A tyrosine on one of the target's helices marks this binding site, with leucines and a proline nearby and strand residues alongside. The target is a glutaredoxin domain-containing protein from flowering plants (Mesangiospermae), possibly a single domain of it. The binder is a nanobody, whose binding loops are CDR1, CDR2 and CDR3.

Target sequence: MDAIRRLTSDKGVVIFSKTSCCMCYTVKVLFNELGVNPMVHELDQNPEGRDIEKALMKLGCSTAVPAVYIGGTFIGSTNEVMSLHLGGYLVPLLIPYQIIV

Starting nanobody: QVQLQESGGGLVQAGGSLRLSCAASGNSIEGYVMGWYRQAPGKEREFVAGIYRTLPFYADSVKGRFTISRDNAKNTVYLQMNSLKPEDTAVYYCAAEDIGSGVEYWGQGTQVTVSS

Structure prediction before any mutation:
Amino acid sequence: MDAIRRLTSDKGVVIFSKTSCCMCYTVKVLFNELGVNPMVHELDQNPEGRDIEKALMKLGCSTAVPAVYIGGTFIGSTNEVMSLHLGGYLVPLLIPYQIIV
Amino acid sequence: QVQLQESGGGLVQAGGSLRLSCAASGNSIEGYVMGWYRQAPGKEREFVAGIYRTLPFYADSVKGRFTISRDNAKNTVYLQMNSLKPEDTAVYYCAAEDIGSGVEYWGQGTQVTVSS
Repeated sequence: MDAIRRLTSDKGVVIFSKTSCCMCYTVKVLFNELGVNPMVHELDQNPEGRDIEKALMKLGCSTAVPAVYIGGTFIGSTNEVMSLHLGGYLVPLLIPYQIIV
Repeated sequence: QVQLQESGGGLVQAGGSLRLSCAASGNSIEGYVMGWYRQAPGKEREFVAGIYRTLPFYADSVKGRFTISRDNAKNTVYLQMNSLKPEDTAVYYCAAEDIGSGVEYWGQGTQVTVSS
């Protein structure tokens, strides 16, 4: 829990990901197309990755990755992100964080 | 099934403040995108402010003057309206959208009138 808070606090868009995950790639591409460069943490290449994955699963995620945070708030995984985008809500949520990097 | 009831509308002088409430019943609003919309006579309904989880977003016309918030324990959404202008005069509607199904729920509306 402290690792997630440390990595997501006061940050714009943060994605917990695995390099082997196709859905994670799709979510990263979506954010890039919307003009956002998220901070990506690849859990399969991170020494804390297993602990972070367990913490994400305890938060009630149906899968551990992708896990998307905006402004330190967990907004969901692939289904929630895509539903927010299709509903026209994702872009408004990102406006304060556009052009990050 | 979500039922929404707005309250807090009324008549206020320009430069004044009002706080609108939207009480929800039937289901928790925690997973919904909650929003405020307004409609002046003869105009289309327009978006004012929304909130998903703790993340607010606003129409340009109200940024810096209005603040949306929610209290999940009370199943209620608020709109704090400061520095009110006559052009803010409208019926204000609370709305909830289930992003998974796309189903929308609307309140009955509350009148806000800003006099000069």

Every structure and every shift in binding described here comes from calculation, not experiment. Each step makes replacements in the baseline, the best design so far, and is compared with it. Residues are numbered sequentially along each chain, not by an antibody scheme.

## Step 1: L55Y+E97H

What happens with rings at binder positions 55 and 97? Leu55 in CDR2 lies against the target's Ile70, Thr73 and Leu93, while Glu97 in CDR3 rests on target Tyr89 and hydrogen-bonds to it.

Result: Predicted binding is much weaker. The nanobody cannot be placed reliably, so its new contacts are unknown. Either ring might be an awkward fit.

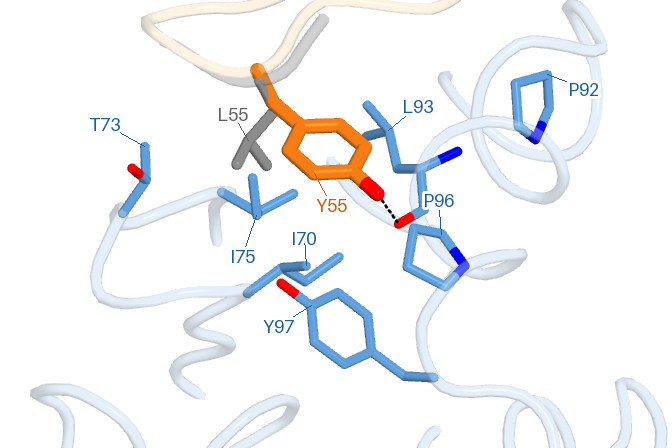
L55Y, with the old side chain in gray, the new one in orange, and target residues including Ile70, Thr73 and Leu93 in blue. The close-ups each come from a single predicted structure, whose polar contacts are dashed; the text follows the consensus of the predictions, so the two can differ.

## Step 2: Y52G+R53L

How does CDR2 respond to glycine and leucine? Its Tyr52 hydrogen-bonds to the backbone of target Ile75 and contacts Ile75, Leu84 and Leu93. Its Arg53 only grazes target Thr73, Phe74 and Ile75.

Result: The calculation strongly disfavors the pair and gives no dependable complex. Glycine removes both a ring and a hydroxyl, a plausible cost, though R53L may contribute.

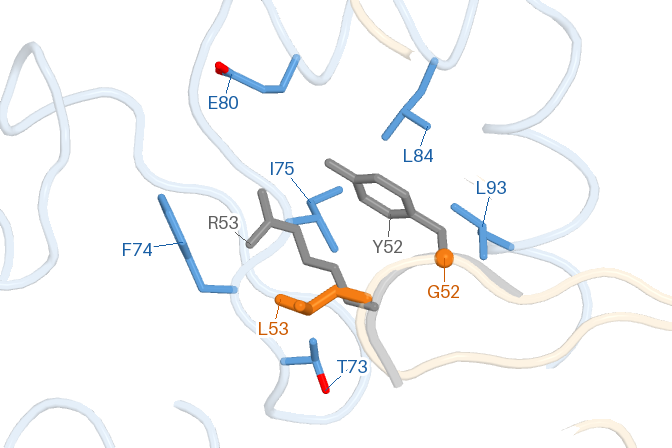
Y52G+R53L overlaid on the baseline pose, near target Thr73, Phe74, Ile75 and Leu84.

## Step 3: Y32W+V103E

What do a larger ring in CDR1 and a negative charge in CDR3 do? Neither Tyr32 nor Val103 of the binder touches the target consistently.

Result: Predicted binding is essentially unchanged, and the baseline stays. The new side chains also make no lasting contact, which probably explains the indifference.

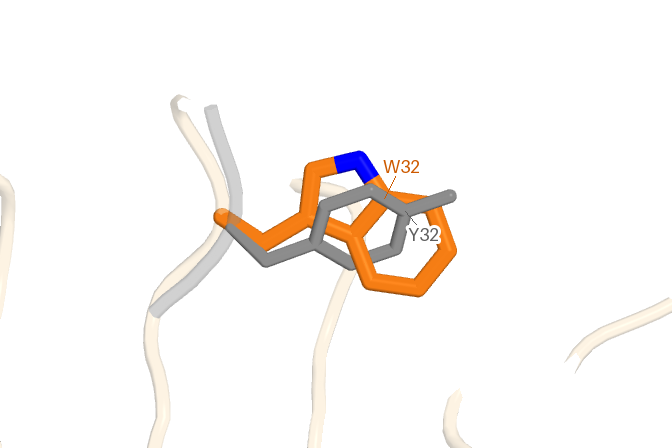
Y32W, with no target residue near enough to draw.

## Step 4: V33W+F57Y

How does added bulk around target Tyr89 fare? Binder Val33 in CDR1 touches that tyrosine, and Phe57 in CDR2 lies against it and target Pro92 and Leu93.

Result: The modelled interaction gets far weaker, with no trustworthy placement. Tryptophan may crowd the space that valine fills, or the added hydroxyl may suit its nonpolar surroundings poorly.

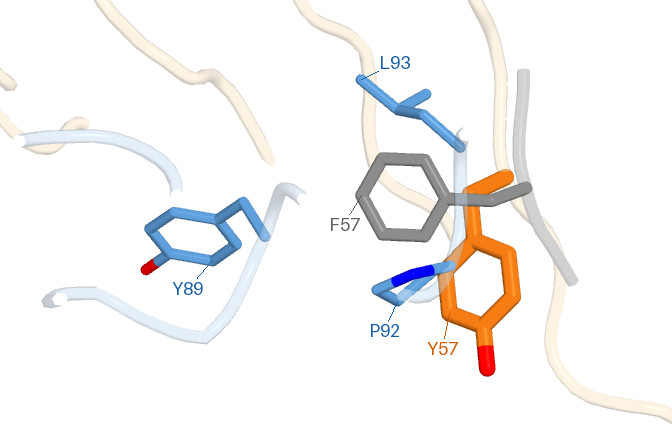
F57Y beside target Tyr89, Pro92 and Leu93.

## Step 5: G100L

What follows from giving CDR3 position 100 a side chain? The binder's Gly100 has no regular contact with the target.

Result: Predicted binding is stronger, and G100L enters the baseline. Leu100 rests against Asn79 on a target helix. It probably helps by covering extra surface, and may also stiffen the loop.

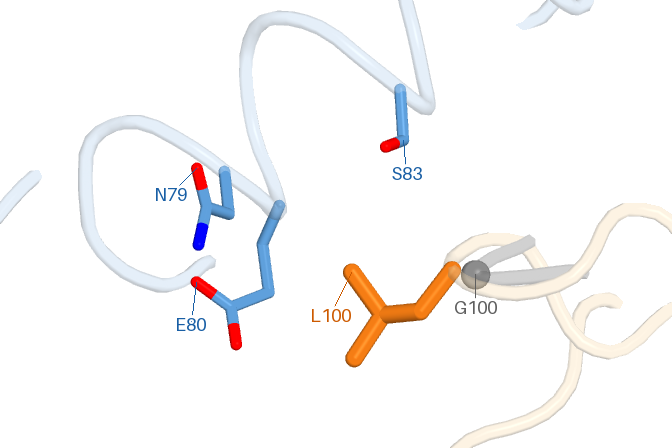
G100L near target Asn79, Glu80 and Ser83.

## Step 6: V33L+Y52I

What if binder positions 33 and 52 take leucine and isoleucine? Val33 touches target Tyr89, and Tyr52 spans target Ile75, Leu84 and Leu93 while bonding to the Ile75 backbone.

Result: Predicted binding is sharply reduced, and the arrangement of the complex is uncertain. Isoleucine cannot supply tyrosine's hydrogen bond or reach, but the share due to V33L is unknown.

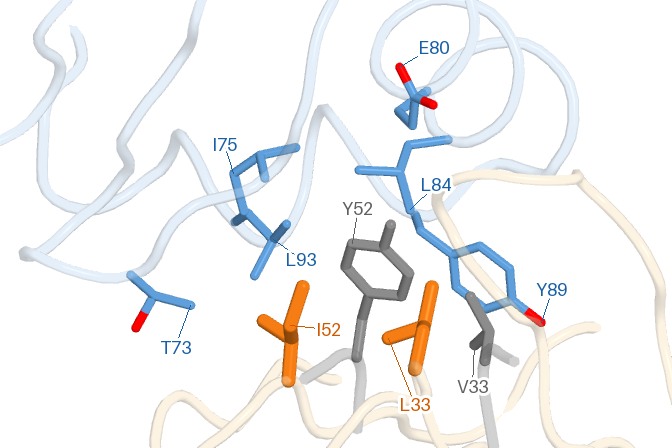
V33L+Y52I with target Ile75, Leu84, Tyr89 and Leu93.

## Step 7: R53K+L55S

How do lysine and serine compare in CDR2? In the current baseline, Arg53 leans on target Thr73, and Leu55 contacts target Ile70, Thr73, Ile75 and Leu93.

Result: This pair is heavily disfavored by the calculation. Lys53 keeps the Thr73 contact, whereas Ser55 only brushes leucine's former partners. Lost hydrophobic packing is the likelier cause, although it is not isolated.

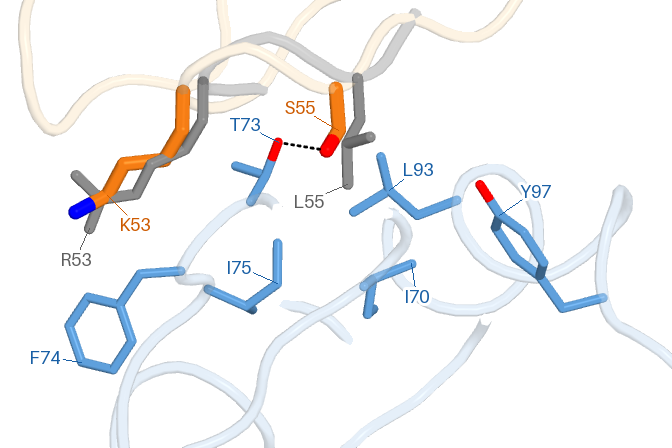
R53K+L55S facing target Ile70, Thr73, Ile75 and Leu93.

## Step 8: R53W+L55T

What about tryptophan and threonine at the same binder positions? They replace Arg53, next to target Thr73, and Leu55, which sits among target Ile70, Thr73, Ile75 and Leu93.

Result: Predicted binding is far weaker, and no reliable structure emerges. Threonine is shorter and more polar than leucine and may fill the patch poorly. The bulky tryptophan could also interfere.

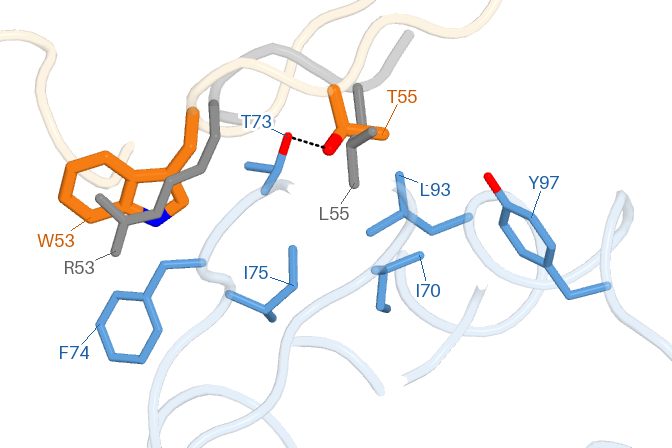
R53W+L55T near target Ile70, Thr73, Phe74 and Ile75.

## Step 9: L55K

How does lysine alone do at binder position 55? The leucine there touches target Ile70, Thr73, Ile75 and Leu93.

Result: The modelled interaction gets much weaker, and the nanobody has no well-defined placement. Here the loss belongs to one replacement. Burying a charge among mostly nonpolar side chains is probably costly.

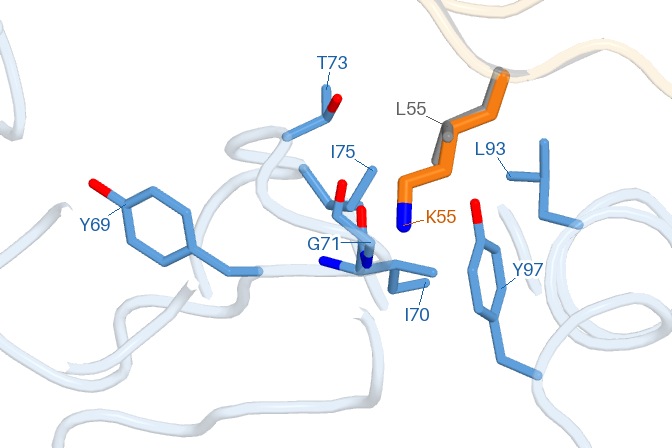
L55K overlaid on the baseline pose, with target Ile70, Thr73, Ile75 and Leu93.

## Step 10: T54R+E97D

What comes of a longer side chain in CDR2 and a shorter acid in CDR3? Binder Thr54 hydrogen-bonds to target Thr73, and binder Glu97 both touches and hydrogen-bonds to target Tyr89.

Result: The calculation favors the pair, and both replacements are carried forward. Asp97 keeps both interactions with Tyr89, while Arg54 loses the hydrogen bond and only skims target Gly72 and Thr73. That bond appears dispensable, but the contacts do not explain the gain.

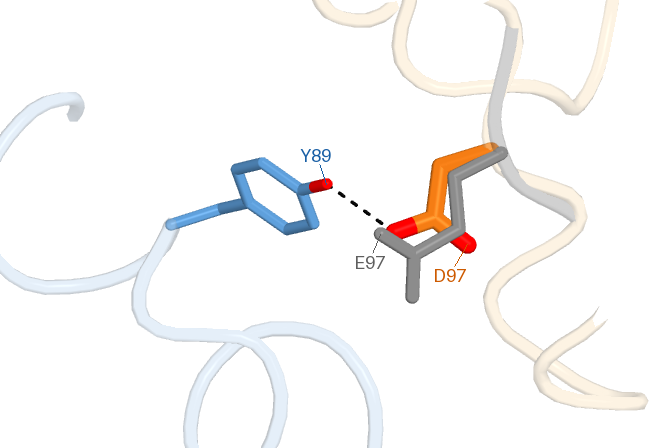
E97D next to target Tyr89.

## Step 11: L55F+D97S

What do phenylalanine and serine do at binder positions 55 and 97? Leu55 meets target Ile70, Thr73, Ile75 and Leu93, and Asp97 is hydrogen-bonded to target Tyr89.

Result: Predicted binding is greatly reduced, leaving no credible model of the complex. Phenylalanine is hydrophobic but may have the wrong shape, and serine may be too short to reach Tyr89.

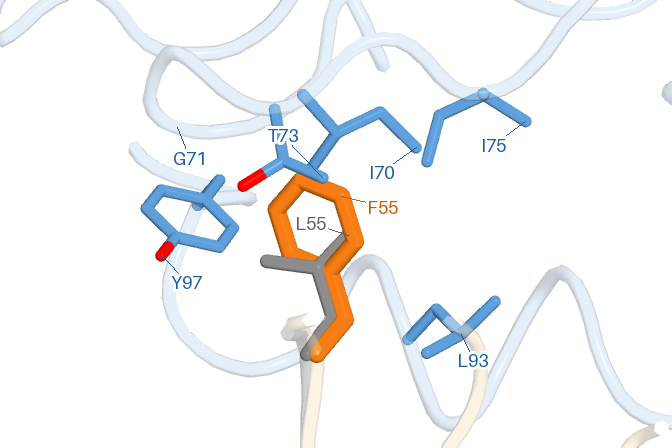
L55F overlaid on the baseline pose, among target Ile70, Thr73, Ile75 and Leu93.

## Step 12: I29T+D97N

How does the binder fare with threonine in CDR1 and an amide in CDR3? Ile29 makes no persistent target contact, while Asp97 lies against target Tyr89 and hydrogen-bonds to it.

Result: Predicted binding is improved, and this becomes the baseline. Asn97 keeps both interactions, so they evidently need no negative charge, and Thr29 stays off the interface. A neutral amide may be easier to bury, but neither replacement can be credited alone.

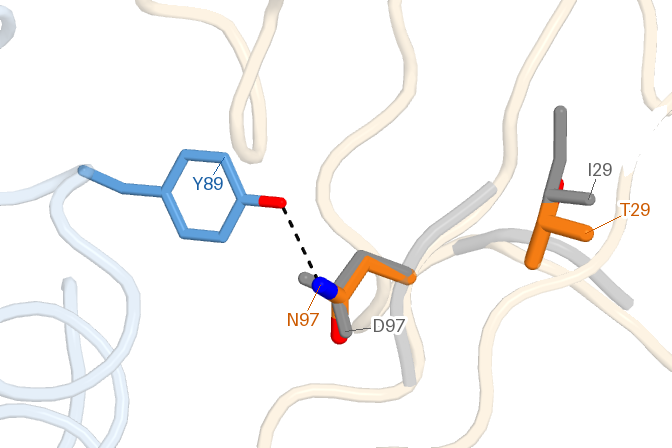
I29T+D97N, with target Tyr89.

## Step 13: Y52W+R53Y

What happens with tryptophan and tyrosine side by side in CDR2? Tyr52 bonds to the target's Ile75 backbone and contacts Ile75, Leu84 and Leu93. Arg53 touches target Thr73 and by now also hydrogen-bonds to the Phe74 backbone.

Result: The pair is strongly disfavored by the calculation, which finds no convincing placement. The new rings may be unable to reproduce those bonds to the strand.

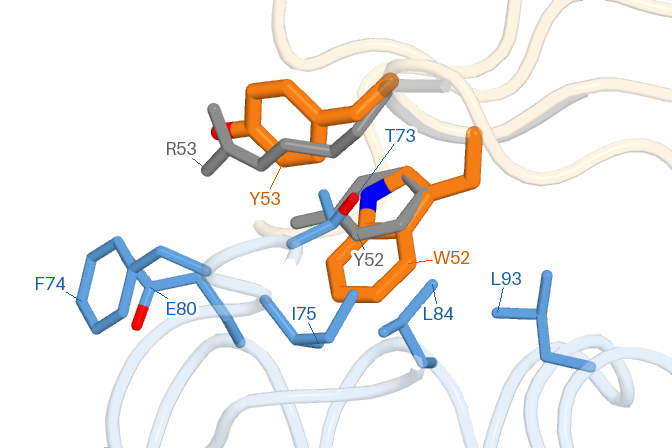
Y52W+R53Y overlaid on the baseline pose, near target Thr73, Phe74 and Ile75.

## Step 14: Y52F+N97K

What if binder position 52 drops its hydroxyl and position 97 gains a positive charge? Tyr52 hydrogen-bonds to the target's Ile75 backbone, and Asn97 to target Tyr89.

Result: Predicted binding is weaker. Phe52 still contacts Ile75, Leu84 and Leu93 but lacks the bond, and Lys97 hardly meets Tyr89. Binder Arg53 gains a bond to the Ile75 backbone, while binder Ile99 leaves target Ser83 and Tyr89 for Glu80. The lost bonds and the shifted CDR3 contacts could all contribute.

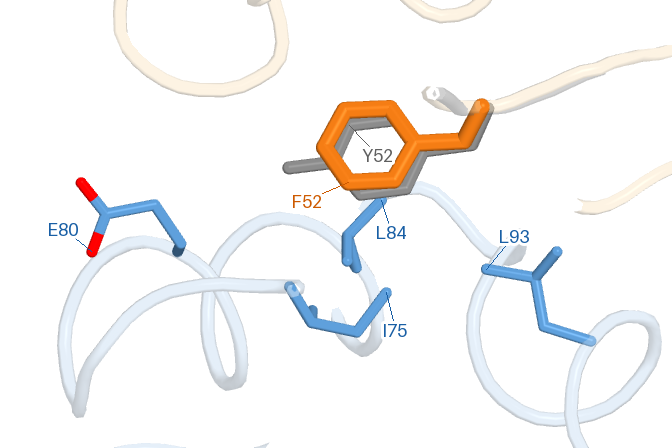
Y52F with target Ile75, Glu80, Leu84 and Leu93.

## Step 15: F57L+L100F

How does trading phenylalanine and leucine between loops work out? Binder Phe57 covers target Tyr89, Pro92 and Leu93, and binder Leu100 now touches target Asn79 and Glu80.

Result: The modelled interaction gets considerably weaker, by a large margin. Leu57 retains only Leu93. Phe100 adds target Ser83 to its contacts, but binder Ile99 loses Tyr89. Reduced cover of that tyrosine probably outweighs the extra contact.

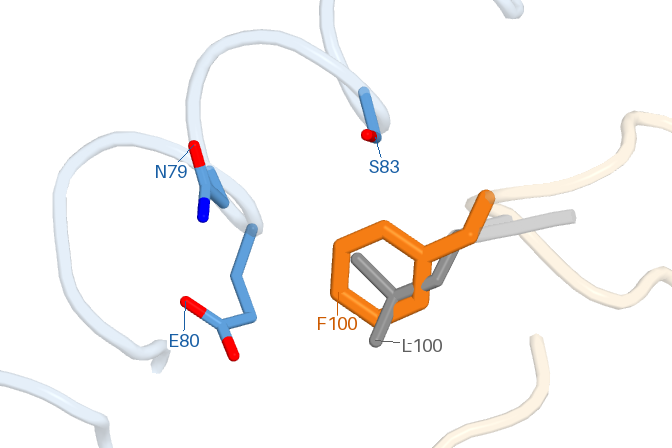
L100F beside target Asn79, Glu80 and Ser83.

## Step 16: Y52V+L55V

What is the effect of two valines in CDR2? Tyr52 and Leu55 both touch target Ile75 and Leu93. Tyr52 also bonds to the Ile75 backbone and meets Leu84, while Leu55 reaches Ile70 and Thr73.

Result: Predicted binding is much weaker. Val52 keeps only Leu84 and Leu93, and Val55 only Thr73 and Leu93. Both seem too short to reach the strand's isoleucines.

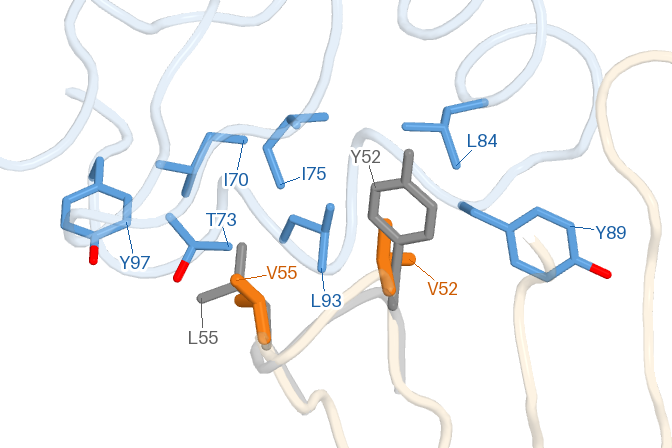
Y52V+L55V with target Ile70, Thr73, Ile75, Leu84 and Leu93.

## Step 17: Y52V

What does valine at binder position 52 do by itself? Tyr52 contacts target Ile75, Leu84 and Leu93 and bonds to the Ile75 backbone.

Result: The calculation disfavors it, though less than the previous pair, implying that L55V carries its own cost there. Val52 holds Leu84 and Leu93 but loses Ile75. Binder Arg53 picks up a bond to that backbone, apparently without making up for the tyrosine.

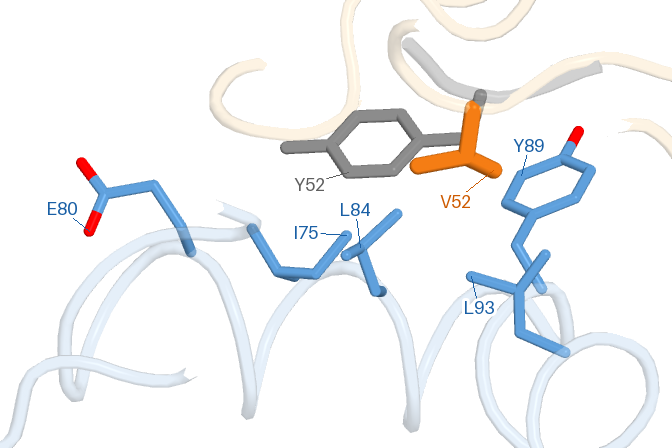
Y52V near target Ile75, Leu84 and Leu93.

## Step 18: F57L

And what of leucine alone at binder position 57? Phe57 lies across target Tyr89, Pro92 and Leu93.

Result: Predicted binding is reduced. Leu57 touches only Leu93, suggesting that a broad ring is needed to span this helical surface. The loss is smaller than in step 15, so L100F appears to add to it there.

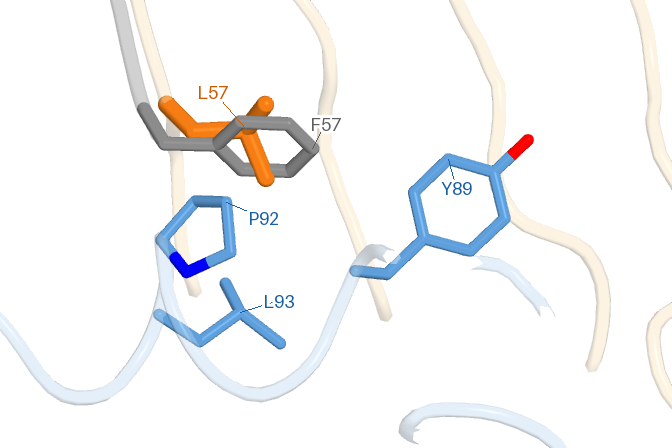
F57L facing target Tyr89, Pro92 and Leu93.

## Step 19: Y52Q+N97S

How do glutamine and serine serve at binder positions 52 and 97? Tyr52 touches and hydrogen-bonds to target Ile75, also meeting Leu84 and Leu93, while Asn97 touches and bonds to target Tyr89.

Result: The modelled interaction gets far weaker, and no placement can be trusted. Both newcomers can form hydrogen bonds, but glutamine lacks the ring's nonpolar face and serine may lack the reach.

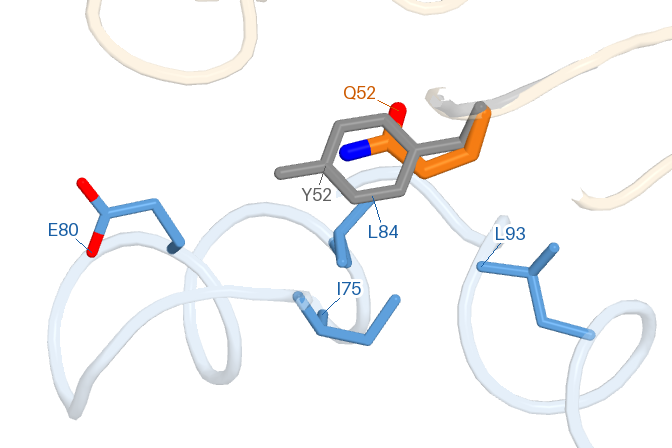
Y52Q overlaid on the baseline pose, with target Ile75, Glu80, Leu84 and Leu93.

## What this target wants

The best design is the baseline from step 12, which differs from the start by I29T+T54R+E97N+G100L. Its predicted binding is much stronger than the starting nanobody's, and its interface is modelled with moderate confidence.

Final nanobody: QVQLQESGGGLVQAGGSLRLSCAASGNSTEGYVMGWYRQAPGKEREFVAGIYRRLPFYADSVKGRFTISRDNAKNTVYLQMNSLKPEDTAVYYCAANDILSGVEYWGQGTQVTVSS

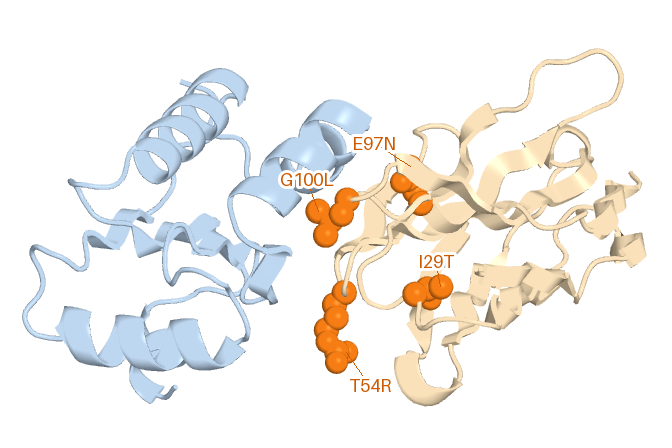
The final complex, with the target in pale blue, the binder in pale orange, and side chains that differ from the start as orange spheres.

The predictions favor a closely fitted CDR2 over the target's hydrophobic patch. Binder position 52 does best as tyrosine, whose ring meets Ile75, Leu84 and Leu93 while it bonds to the Ile75 backbone. Position 55 prefers leucine against Ile70, Thr73, Ile75 and Leu93, and position 57 prefers phenylalanine across Tyr89, Pro92 and Leu93. Binder Arg53 adds a bond to the target's Phe74 backbone, though it is never varied alone.

At target Tyr89, the favored design has a compact hydrogen-bonding asparagine at binder position 97, supported by nonpolar Val33 and Ile99. Ile99, which is never replaced, also contacts target Ser83 and Leu84. Leucine at binder position 100 extends the interface to target Asn79 and Glu80.

The calculations argue most directly against lysine at binder position 55 and against shrinking 52 or 57. Polar, shorter or aromatic residues at 55, and larger ones at 33, also appear only in designs with weaker predicted binding, though always alongside another replacement.